The target was the DUF6572 domain-containing protein from Cohnella.

Target sequence: MSISESNVVDFIGTDRNENKVYLSISDHLGWTEAEEYNHLLLLQEKLNTYIEFVKSGQIYEDYPDACDKKIEIVLYSKFEISPIVREFLTRAEGFLRELGITLNQITKSE

Starting nanobody sequence, numbered sequentially along the chain: QVQLQESGGGLEQAGDSLRLSCAASGLTDGEIASGWFRQAPGKEREFVAYITSEGGEPYYTNSVKGRFTISRDNAKNTVYLQMNSLKPEDTAVYYCARLVADYGGGLLYLYKYWGQGTQVTVSS

Computed backbone of the complex, before any changes:
């Protein structure tokens, strides 16, 4: 499962010690200037799928242990994000925080 | 609605300089980046330069590095492309683009707006 499959949640997990549910996005795509805009559109669509998964309550039907836990979306990127992508994520983070959802980005070197 | 107006195009000699401007109206607070693209006859539109809304991290295609400079004036809501050391290969229609992230109905949206284009012609 990855960012190219915009209508699915790639991974859901929990950390017993942090009382959190993690919704992960697996992002294997590059950020060259030729790829960047289409990649951002995929990321925007993927984030909306995750937002609706939470807002509809489907997360609690599929994963009842998510009740009463804080929700964090984690973007795992294969490649280092560009400045445009960072600006987009900063704005997305602000919006998601208003919905009670935390957003984080991690670049996985190797 | 959002309108982008490019200006400053024209006919120049190789080695000369030219400055393009892109004024925006109707643009919301959600702009994340502004940029310039160009399209030569018979070719696809190609990326030239962008600058983030914070204005600190410009990026350029390789063929223009060191010759072109992108900048912005937030008070005028205007983006500039300073083109120095012009070459005949720079001949193209230059388009301004603005990238906006916005929210509606509890969802994220990404919009890309284009200007009408301004012709730059560089003779040898």
């Amino acid at each position: 499962m990855s960012i190219s499959e915009s209508n699915v949640v790639d991974f859901i997990g929990t950390d017993r010690n942090e009382n959190k549910v993690y919704l992960s996005i697996s992002d294997h795509l590059g950020w060259t200037e030729a790829e960047e805009y289409n990649h951002l559109l995929l990321l925007q669509e993927k984030l909306n799928t995750y937002i609706e998964f939470v807002k509809s309550g489907q997360i609690y039907e599929d994963y009842p242990d998510a009740c009463d836990k804080k929700i964090e979306i984690v973007l795992y990127s294969k490649f280092e994000i560009s400045p445009i992508v960072r600006e987009f994520l900063t704005r997305a983070e602000g919006f998601l925080r208003e919905l009670g959802i935390t957003l984080n980005q991690i670049t996985k070197s190797e | 609605q959002v309108q982008l107006q490019e200006s400053g195009g024209g006919l120049e000699q190789a080695g000369d300089s030219l400055r393009l401007s892109c004024a925006a109206s109707g643009l919301t607070d959600g702009e994340i980046a502004s940029g310039w693209f160009r399209q030569a006859p018979g070719k696809e539109r190609e990326f030239v330069a962008y600058i983030t809304s914070e204005g600190g991290e410009p990026y350029y295609t390789n063929s223009v590095k060191g010759r072109f400079t992108i900048s912005r004036d937030n008070a005028k809501n205007t983006v500039y492309l300073q083109m120095n050391s012009l070459k005949p290969e720079d001949t193209a229609v230059y388009y301004c683009a603005r990238l906006v992230a916005d929210y509606g109905g509890g969802l994220l949206y990404l919009y890309k707006y284009w200007g009408q284009g301004t012709q730059v012609t560089v003779s040898s």

All structures and binding effects described here were predicted by computation, and none were measured.

L107R likely favored complex formation, giving a new best design so far. In the binder's CDR3, leucine had rested against target N48 and E52, while arginine kept only the N48 contact. Hydrogen bonds from binder S53 and Y103 also disappeared, so the contacts did not explain the gain. Arginine may simply have suited these polar surroundings better.

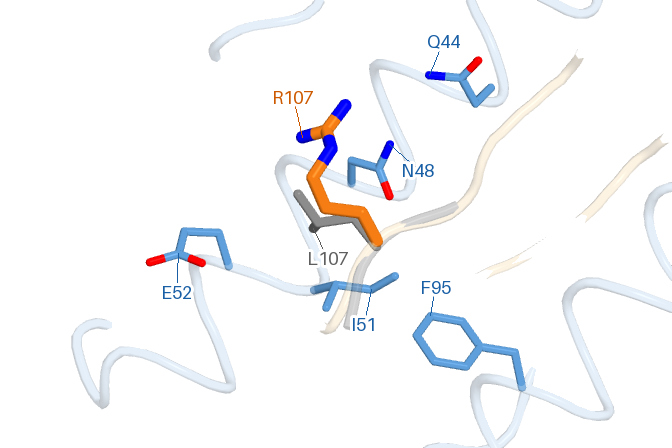
Close-up of L107R near target N48 and E52, with the old side chain gray, the new one orange and target residues blue. These views use one predicted model apiece and draw its polar contacts as dashes; the text counts only contacts that most of the models share.

With G55R+K112R, predicted binding rose, and both mutations were carried forward. In CDR2, G55 had made no lasting contact. R55 lay against target R86, despite their like charges, and its backbone hydrogen-bonded to target E87. In CDR3, R112 touched target Y37 as lysine had. Binder E57 gained a salt bridge to target R86, and binder T52 and T61 gained hydrogen bonds to target E87 and E33, respectively. This richer polar network plausibly helped, though neither mutation could be credited alone.

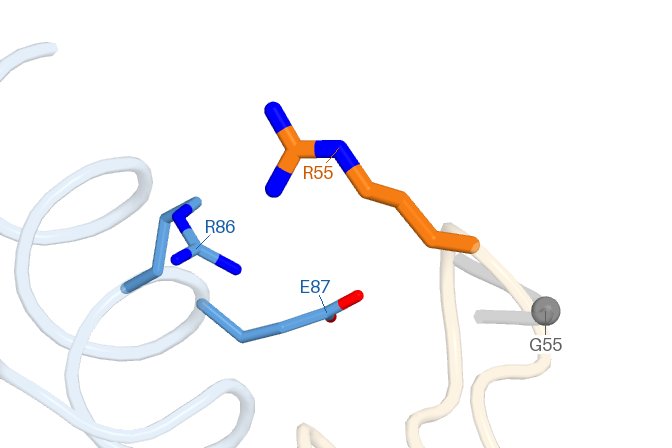
Close-up of G55R with target R86 and E87.

Carrying Y59W, the binder formed a predicted interaction about equal to that of the best design so far, so tyrosine stayed. Both CDR2 side chains hydrogen-bonded to target E33, but tryptophan packed against target P83 instead of E33. One aromatic hydrogen-bond donor apparently stood in for another.

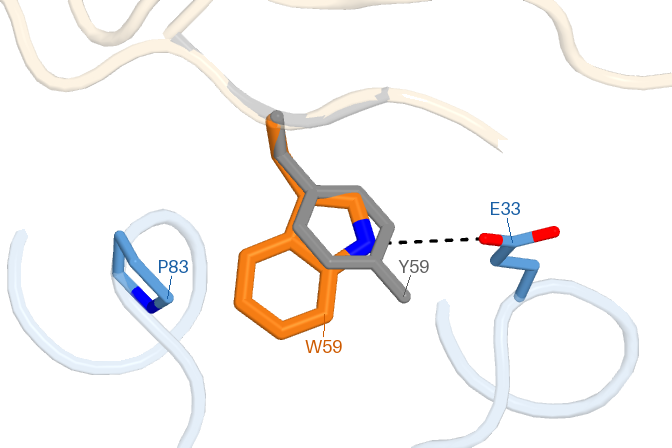
Close-up of Y59W with target E33 and P83.

The modelled interface for Y103V+L110D was far worse than that of the best design so far. In CDR3, valine preserved the contact Y103 had made with target F95. L110 had nestled against target L40, L41 and F88, whereas aspartate left both leucines, kept F88 and contacted target Q44. A charge is costly to bury among hydrophobic side chains, making L110D the likelier cause, although shrinking Y103 may have contributed.

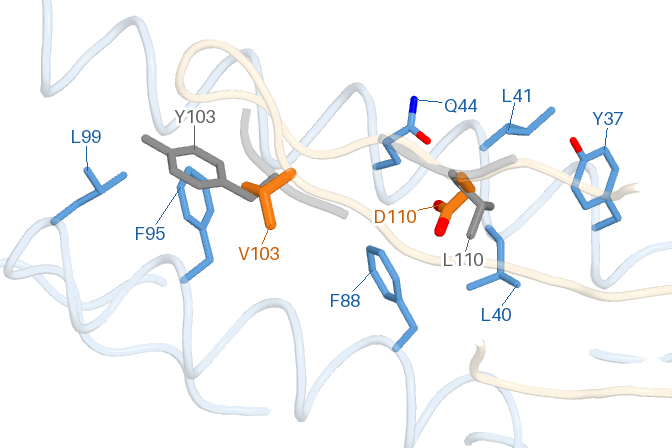
Close-up of Y103V+L110D with target L40, L41, Q44, F88 and F95.

G106S likely left complex formation unaffected and was not kept. This CDR3 glycine had only grazed target I51, K55 and F95. Serine brushed the same residues, plus target N48 and L99, so there seemed to be room for a small side chain but little for it to grip.

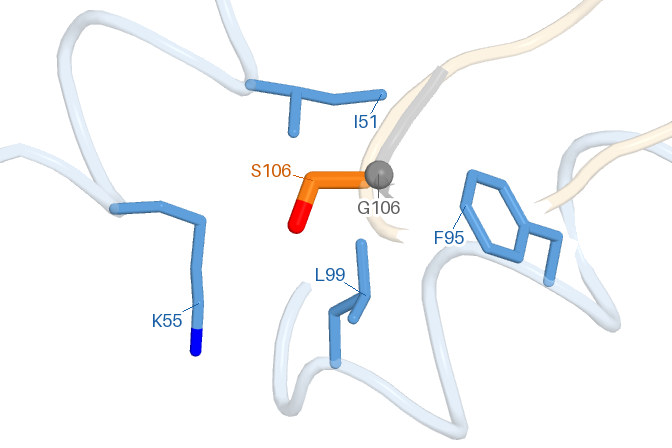
Close-up of G106S with target I51, K55, F95 and L99.

Given D29Y+I32N, predicted binding dropped sharply. In CDR1, D29 had been only marginally in contact with target R91, but I32 had packed against target E87, F88 and R91. Neither replacement held a contact, and binder R55 and Y59 lost hydrogen bonds too. Isoleucine can cover both an aromatic ring and the carbon stems of charged residues, so exchanging it for polar asparagine probably mattered more.

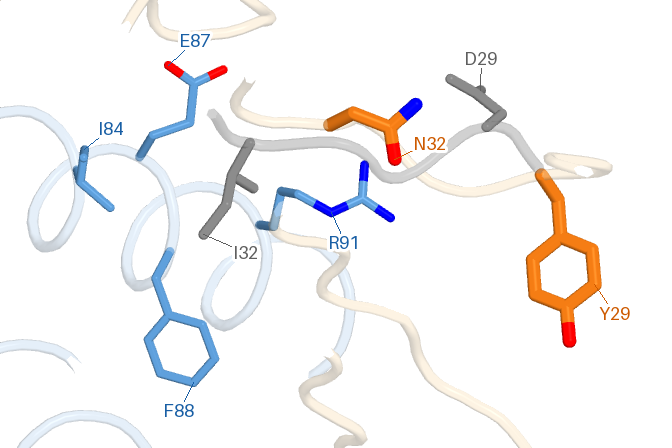
Close-up of D29Y+I32N with target E87, F88 and R91.

With R107G, the binder's predicted interaction was weaker than that of the best design so far. In that design, R107 had formed a salt bridge with target E45 as well as touching N48. Glycine lost the bridge and only skimmed target N48 and F95, while neighboring binder L108 slipped away from target L47 and I51. New contacts elsewhere, including a salt bridge from binder D102 to target R91, did not compensate. The arginine appeared to supply a complementary charge and help position CDR3.

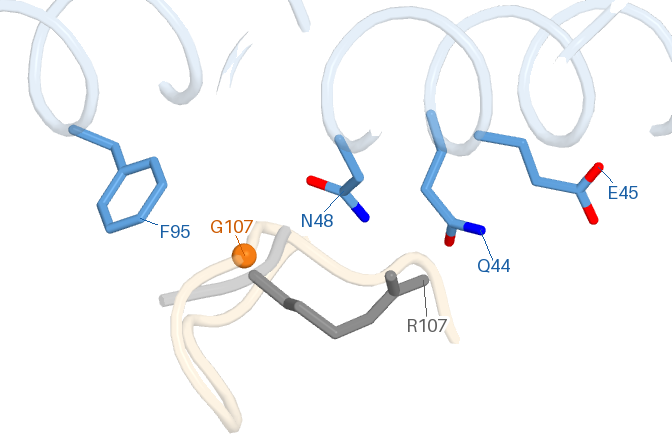
Close-up of R107G with target E45, N48 and F95.

The predicted interface for R55S+Y109E was far worse, and the binder could no longer be placed reliably on the target. Beforehand, R55 had engaged target R86 and E87, while Y109 in CDR3 had lightly touched target Q44. The pair removed a positive charge and added a negative one, perhaps a poor match for a surface with several glutamates, but there were no dependable new contacts to interpret.

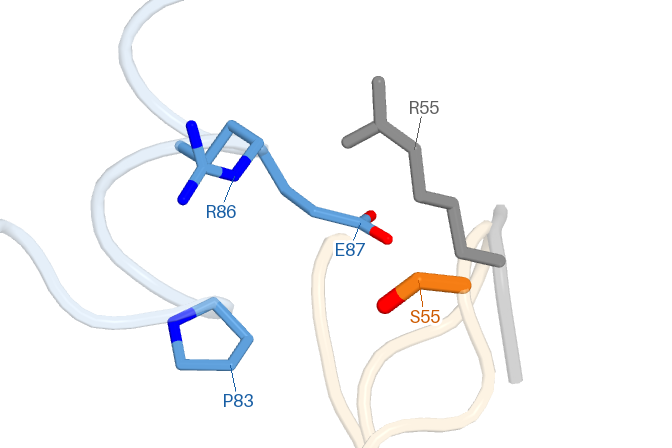
Close-up of R55S with target P83, R86 and E87.

G30Q+A33M likely made little difference to complex formation, and neither CDR1 mutation was retained. Q30 turned a faint contact with target R91 into backbone and side-chain hydrogen bonds, and M33 sat against target I84 as alanine had. Exposed hydrogen bonds often just replace bonds to water, which may be why the additions brought no clear gain.

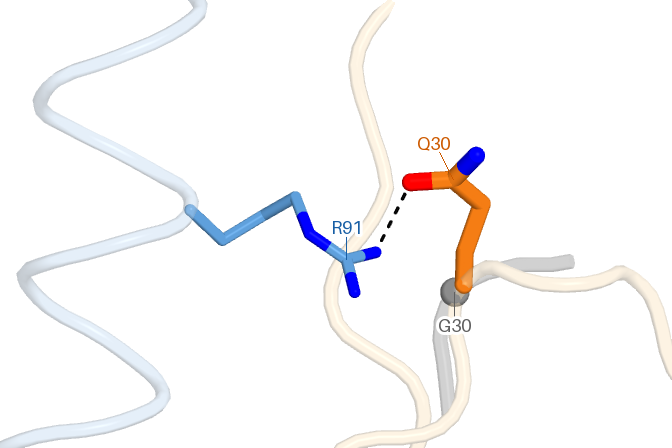
Close-up of G30Q with target R91.

Predicted binding fell steeply with A101Y+R112W. In CDR3, A101 had touched target F88 and made a backbone hydrogen bond to target R91. Tyrosine spread across target F88, R91 and A92 and bonded to the R91 backbone, while W112 stayed on target Y37. However, binder I32 lost its packing against R91, and binder T52 and Y59 lost their bonds to target E87 and E33. One or both bulky rings may have shifted the binder at the expense of its other loops.

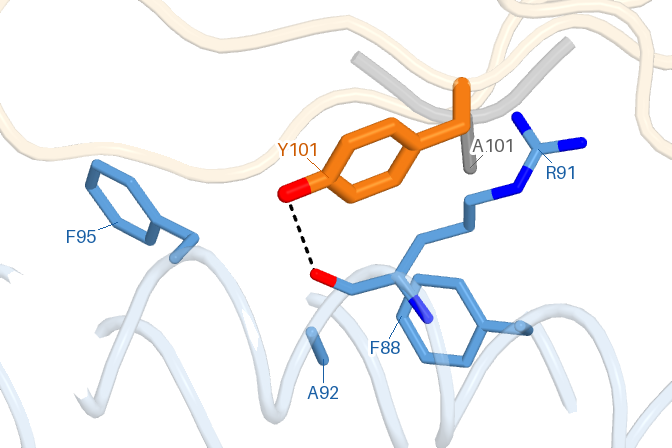
Close-up of A101Y with target F88, R91, A92 and F95.

Carrying E54D+R55S, the binder roughly matched the best design so far in predicted binding, and the pair was not adopted. In CDR2, D54 kept its backbone bond to target E87 and gained a salt bridge to target R91, but sat close to the like charge of E87. S55 gave up target R86 and hydrogen-bonded to E87 through both backbone and side chain. Tolerance of serine here pointed toward Y109E as the problem in R55S+Y109E, unless D54 was compensating.

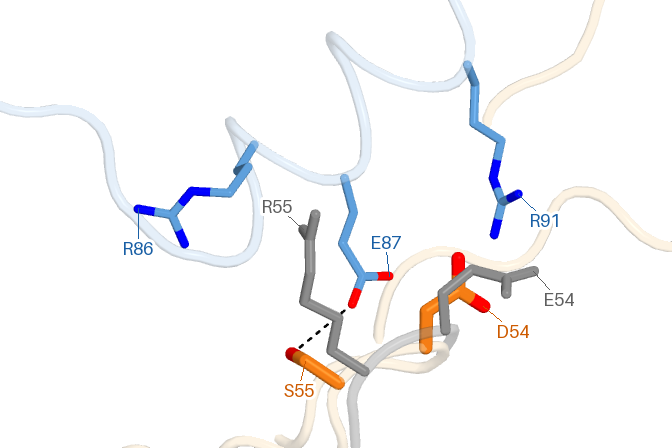
Close-up of E54D+R55S with target R86, E87 and R91.

The interface computed for A101K+L110F was far worse, with no trustworthy binding arrangement. Both CDR3 residues had contacted target F88, with A101 also beside target R91 and L110 against target L40 and L41. Lysine could have brought an unwelcome positive charge near R91, or phenylalanine could have crowded the space leucine had filled, but these possibilities could not be separated.

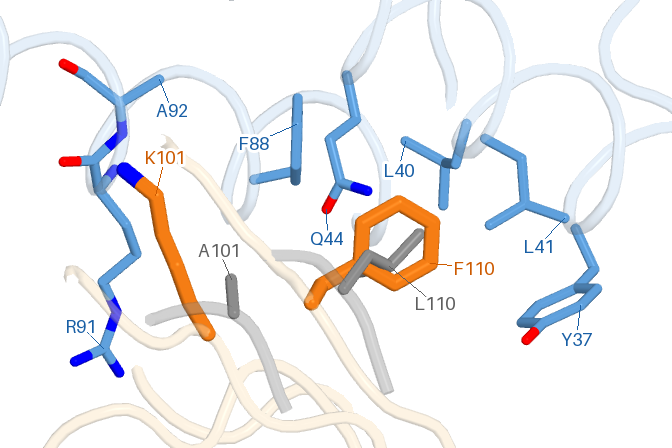
Close-up of A101K+L110F with target L40, L41, F88 and R91.

Y59K+A101P likely disfavored complex formation. K59 still touched target E33 but lost tyrosine's hydrogen bond and made no salt bridge in its place. P101 lost both the packing on target F88 and the backbone bond to target R91, perhaps because proline restricted the loop's shape. Binder T52 and T61 lost hydrogen bonds as well, and fresh contacts from binder E31 and Y103 to R91 were evidently not enough.

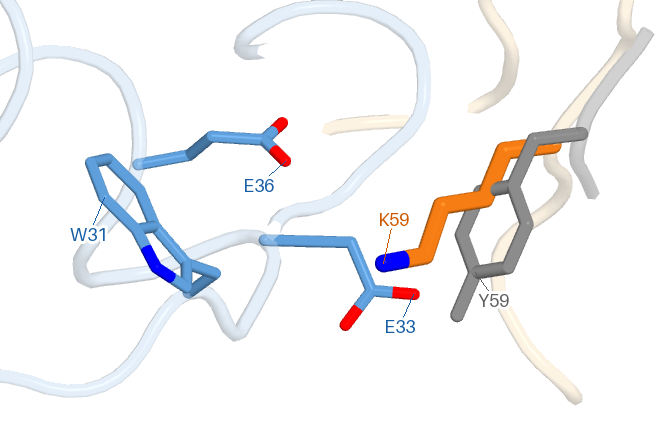
Close-up of Y59K with target W31, E33 and E36.

Given A101L+D102T, predicted binding rose, and this became the best design so far. L101 extended alanine's packing from target F88 to R91, A92 and F95, although the backbone hydrogen bond was lost. D102 had made no persistent contact, and T102 only brushed target F95. Leucine seemed to fill this largely hydrophobic patch without tyrosine's rigid bulk, lysine's charge or proline's constraint. That remained an inference, since every mutation at binder position 101 came with a partner, and removing the charge of D102 may also have helped.

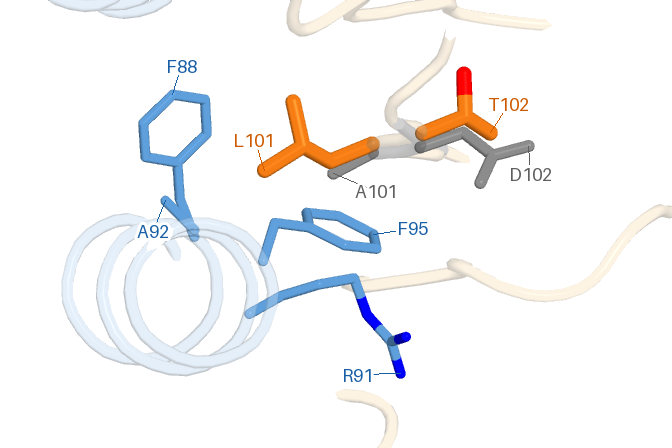
Close-up of A101L+D102T with target F88, R91, A92 and F95.

With E57S+L99S, the binder's predicted interaction was about as strong as that of the best design so far, which stayed unchanged. In CDR2, S57 kept the contact with target P83 but lost the salt bridge to target R86. In CDR3, S99 scarcely reached target Y37 and I84, where leucine had packed. Neighbors may have made up the difference, as binder I32 gained contact with I84 and binder R112 formed a backbone hydrogen bond to Y37.

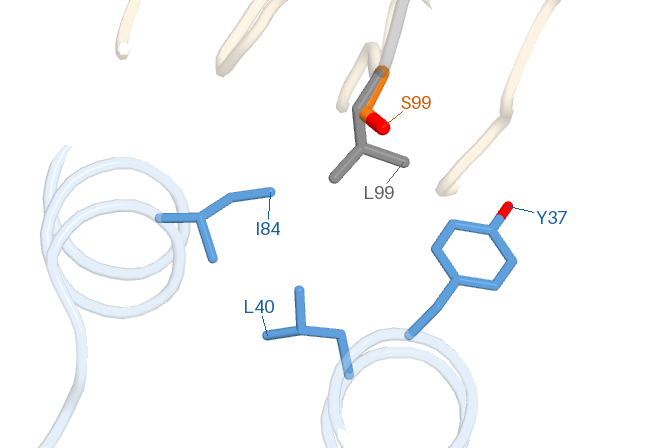
Close-up of binder L99S with target Y37, L40 and I84.

The modelled interface for Y50F+T102I was about level with that of the best design so far, and neither mutation was kept. In CDR2, phenylalanine lay against target I84 just as tyrosine had, suggesting that the hydroxyl was dispensable. I102, like threonine, was only at the fringe of target F95, so its extra hydrophobicity probably went unused.

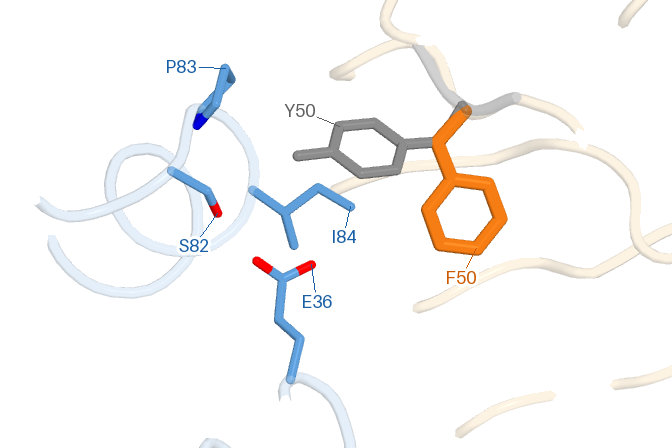
Close-up of Y50F with target E36, S82, P83 and I84.

Y50H likely left complex formation essentially unchanged, so tyrosine remained. Histidine preserved the packing against target I84, although binder R55 lost contact with target R86 and binder T61 lost its bond to target E33. Together with phenylalanine, it suggested that several kinds of flat ring could cover I84.

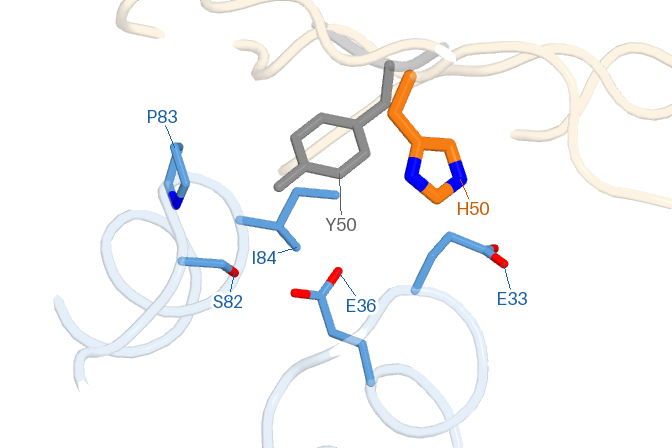
Close-up of Y50H with target E33, S82, P83 and I84.

The best design overall carried G55R+A101L+D102T+L107R+K112R. Its predicted binding was far better than that of the starting nanobody, and its interface was modelled with confidence.

Final sequence: QVQLQESGGGLEQAGDSLRLSCAASGLTDGEIASGWFRQAPGKEREFVAYITSERGEPYYTNSVKGRFTISRDNAKNTVYLQMNSLKPEDTAVYYCARLVLTYGGGRLYLYRYWGQGTQVTVSS

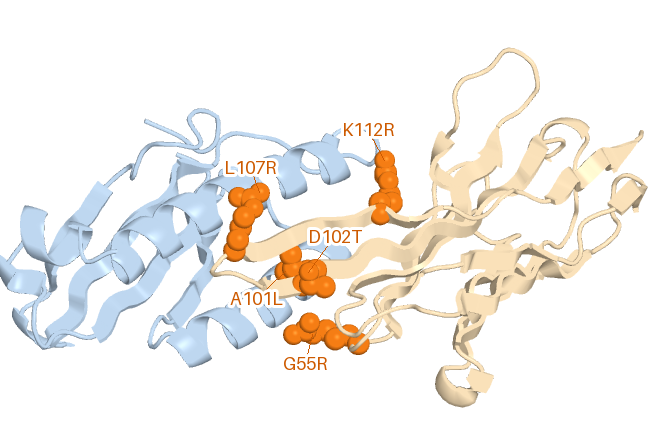
The whole final complex, with the target pale blue, the binder pale orange and side chains that differ from the start shown as orange spheres.

Taken together, the predictions favored a binder that covered the target's helical face with medium-sized hydrophobic side chains. Binder L101 lay on target F88, R91, A92 and F95, binder L110 on target Y37, L40, L41 and F88, and binder I32 on target E87, F88 and R91. Binder L108, never varied, covered target L47, I51 and F95. Binder Y103 added packing on target F95 and L99, and a ring at binder position 50 covered target I84.

Around this core, the predictions favored complementary polar groups: arginine at binder position 107 for target E45 and N48, an aromatic hydrogen-bond donor at 59 for target E33, and CDR2 backbone bonds at 54 and 55 to target E87. Arginine at 112 rested on target Y37, though its own contribution was never isolated. The mutations tried at binder positions 30, 33, 57, 99 and 106 offered no clear advantage.

The predictions argued most directly against stripping the side chain from binder R107. With less certainty, because the mutations came in pairs, they also disfavored asparagine at 32, lysine at 59, glutamate at 109, tryptophan at 112, aspartate or phenylalanine at 110, and tyrosine, lysine or proline at 101. Overall, they favored close-fitting aliphatic side chains in the center, with charges kept at the rim beside a suitable partner.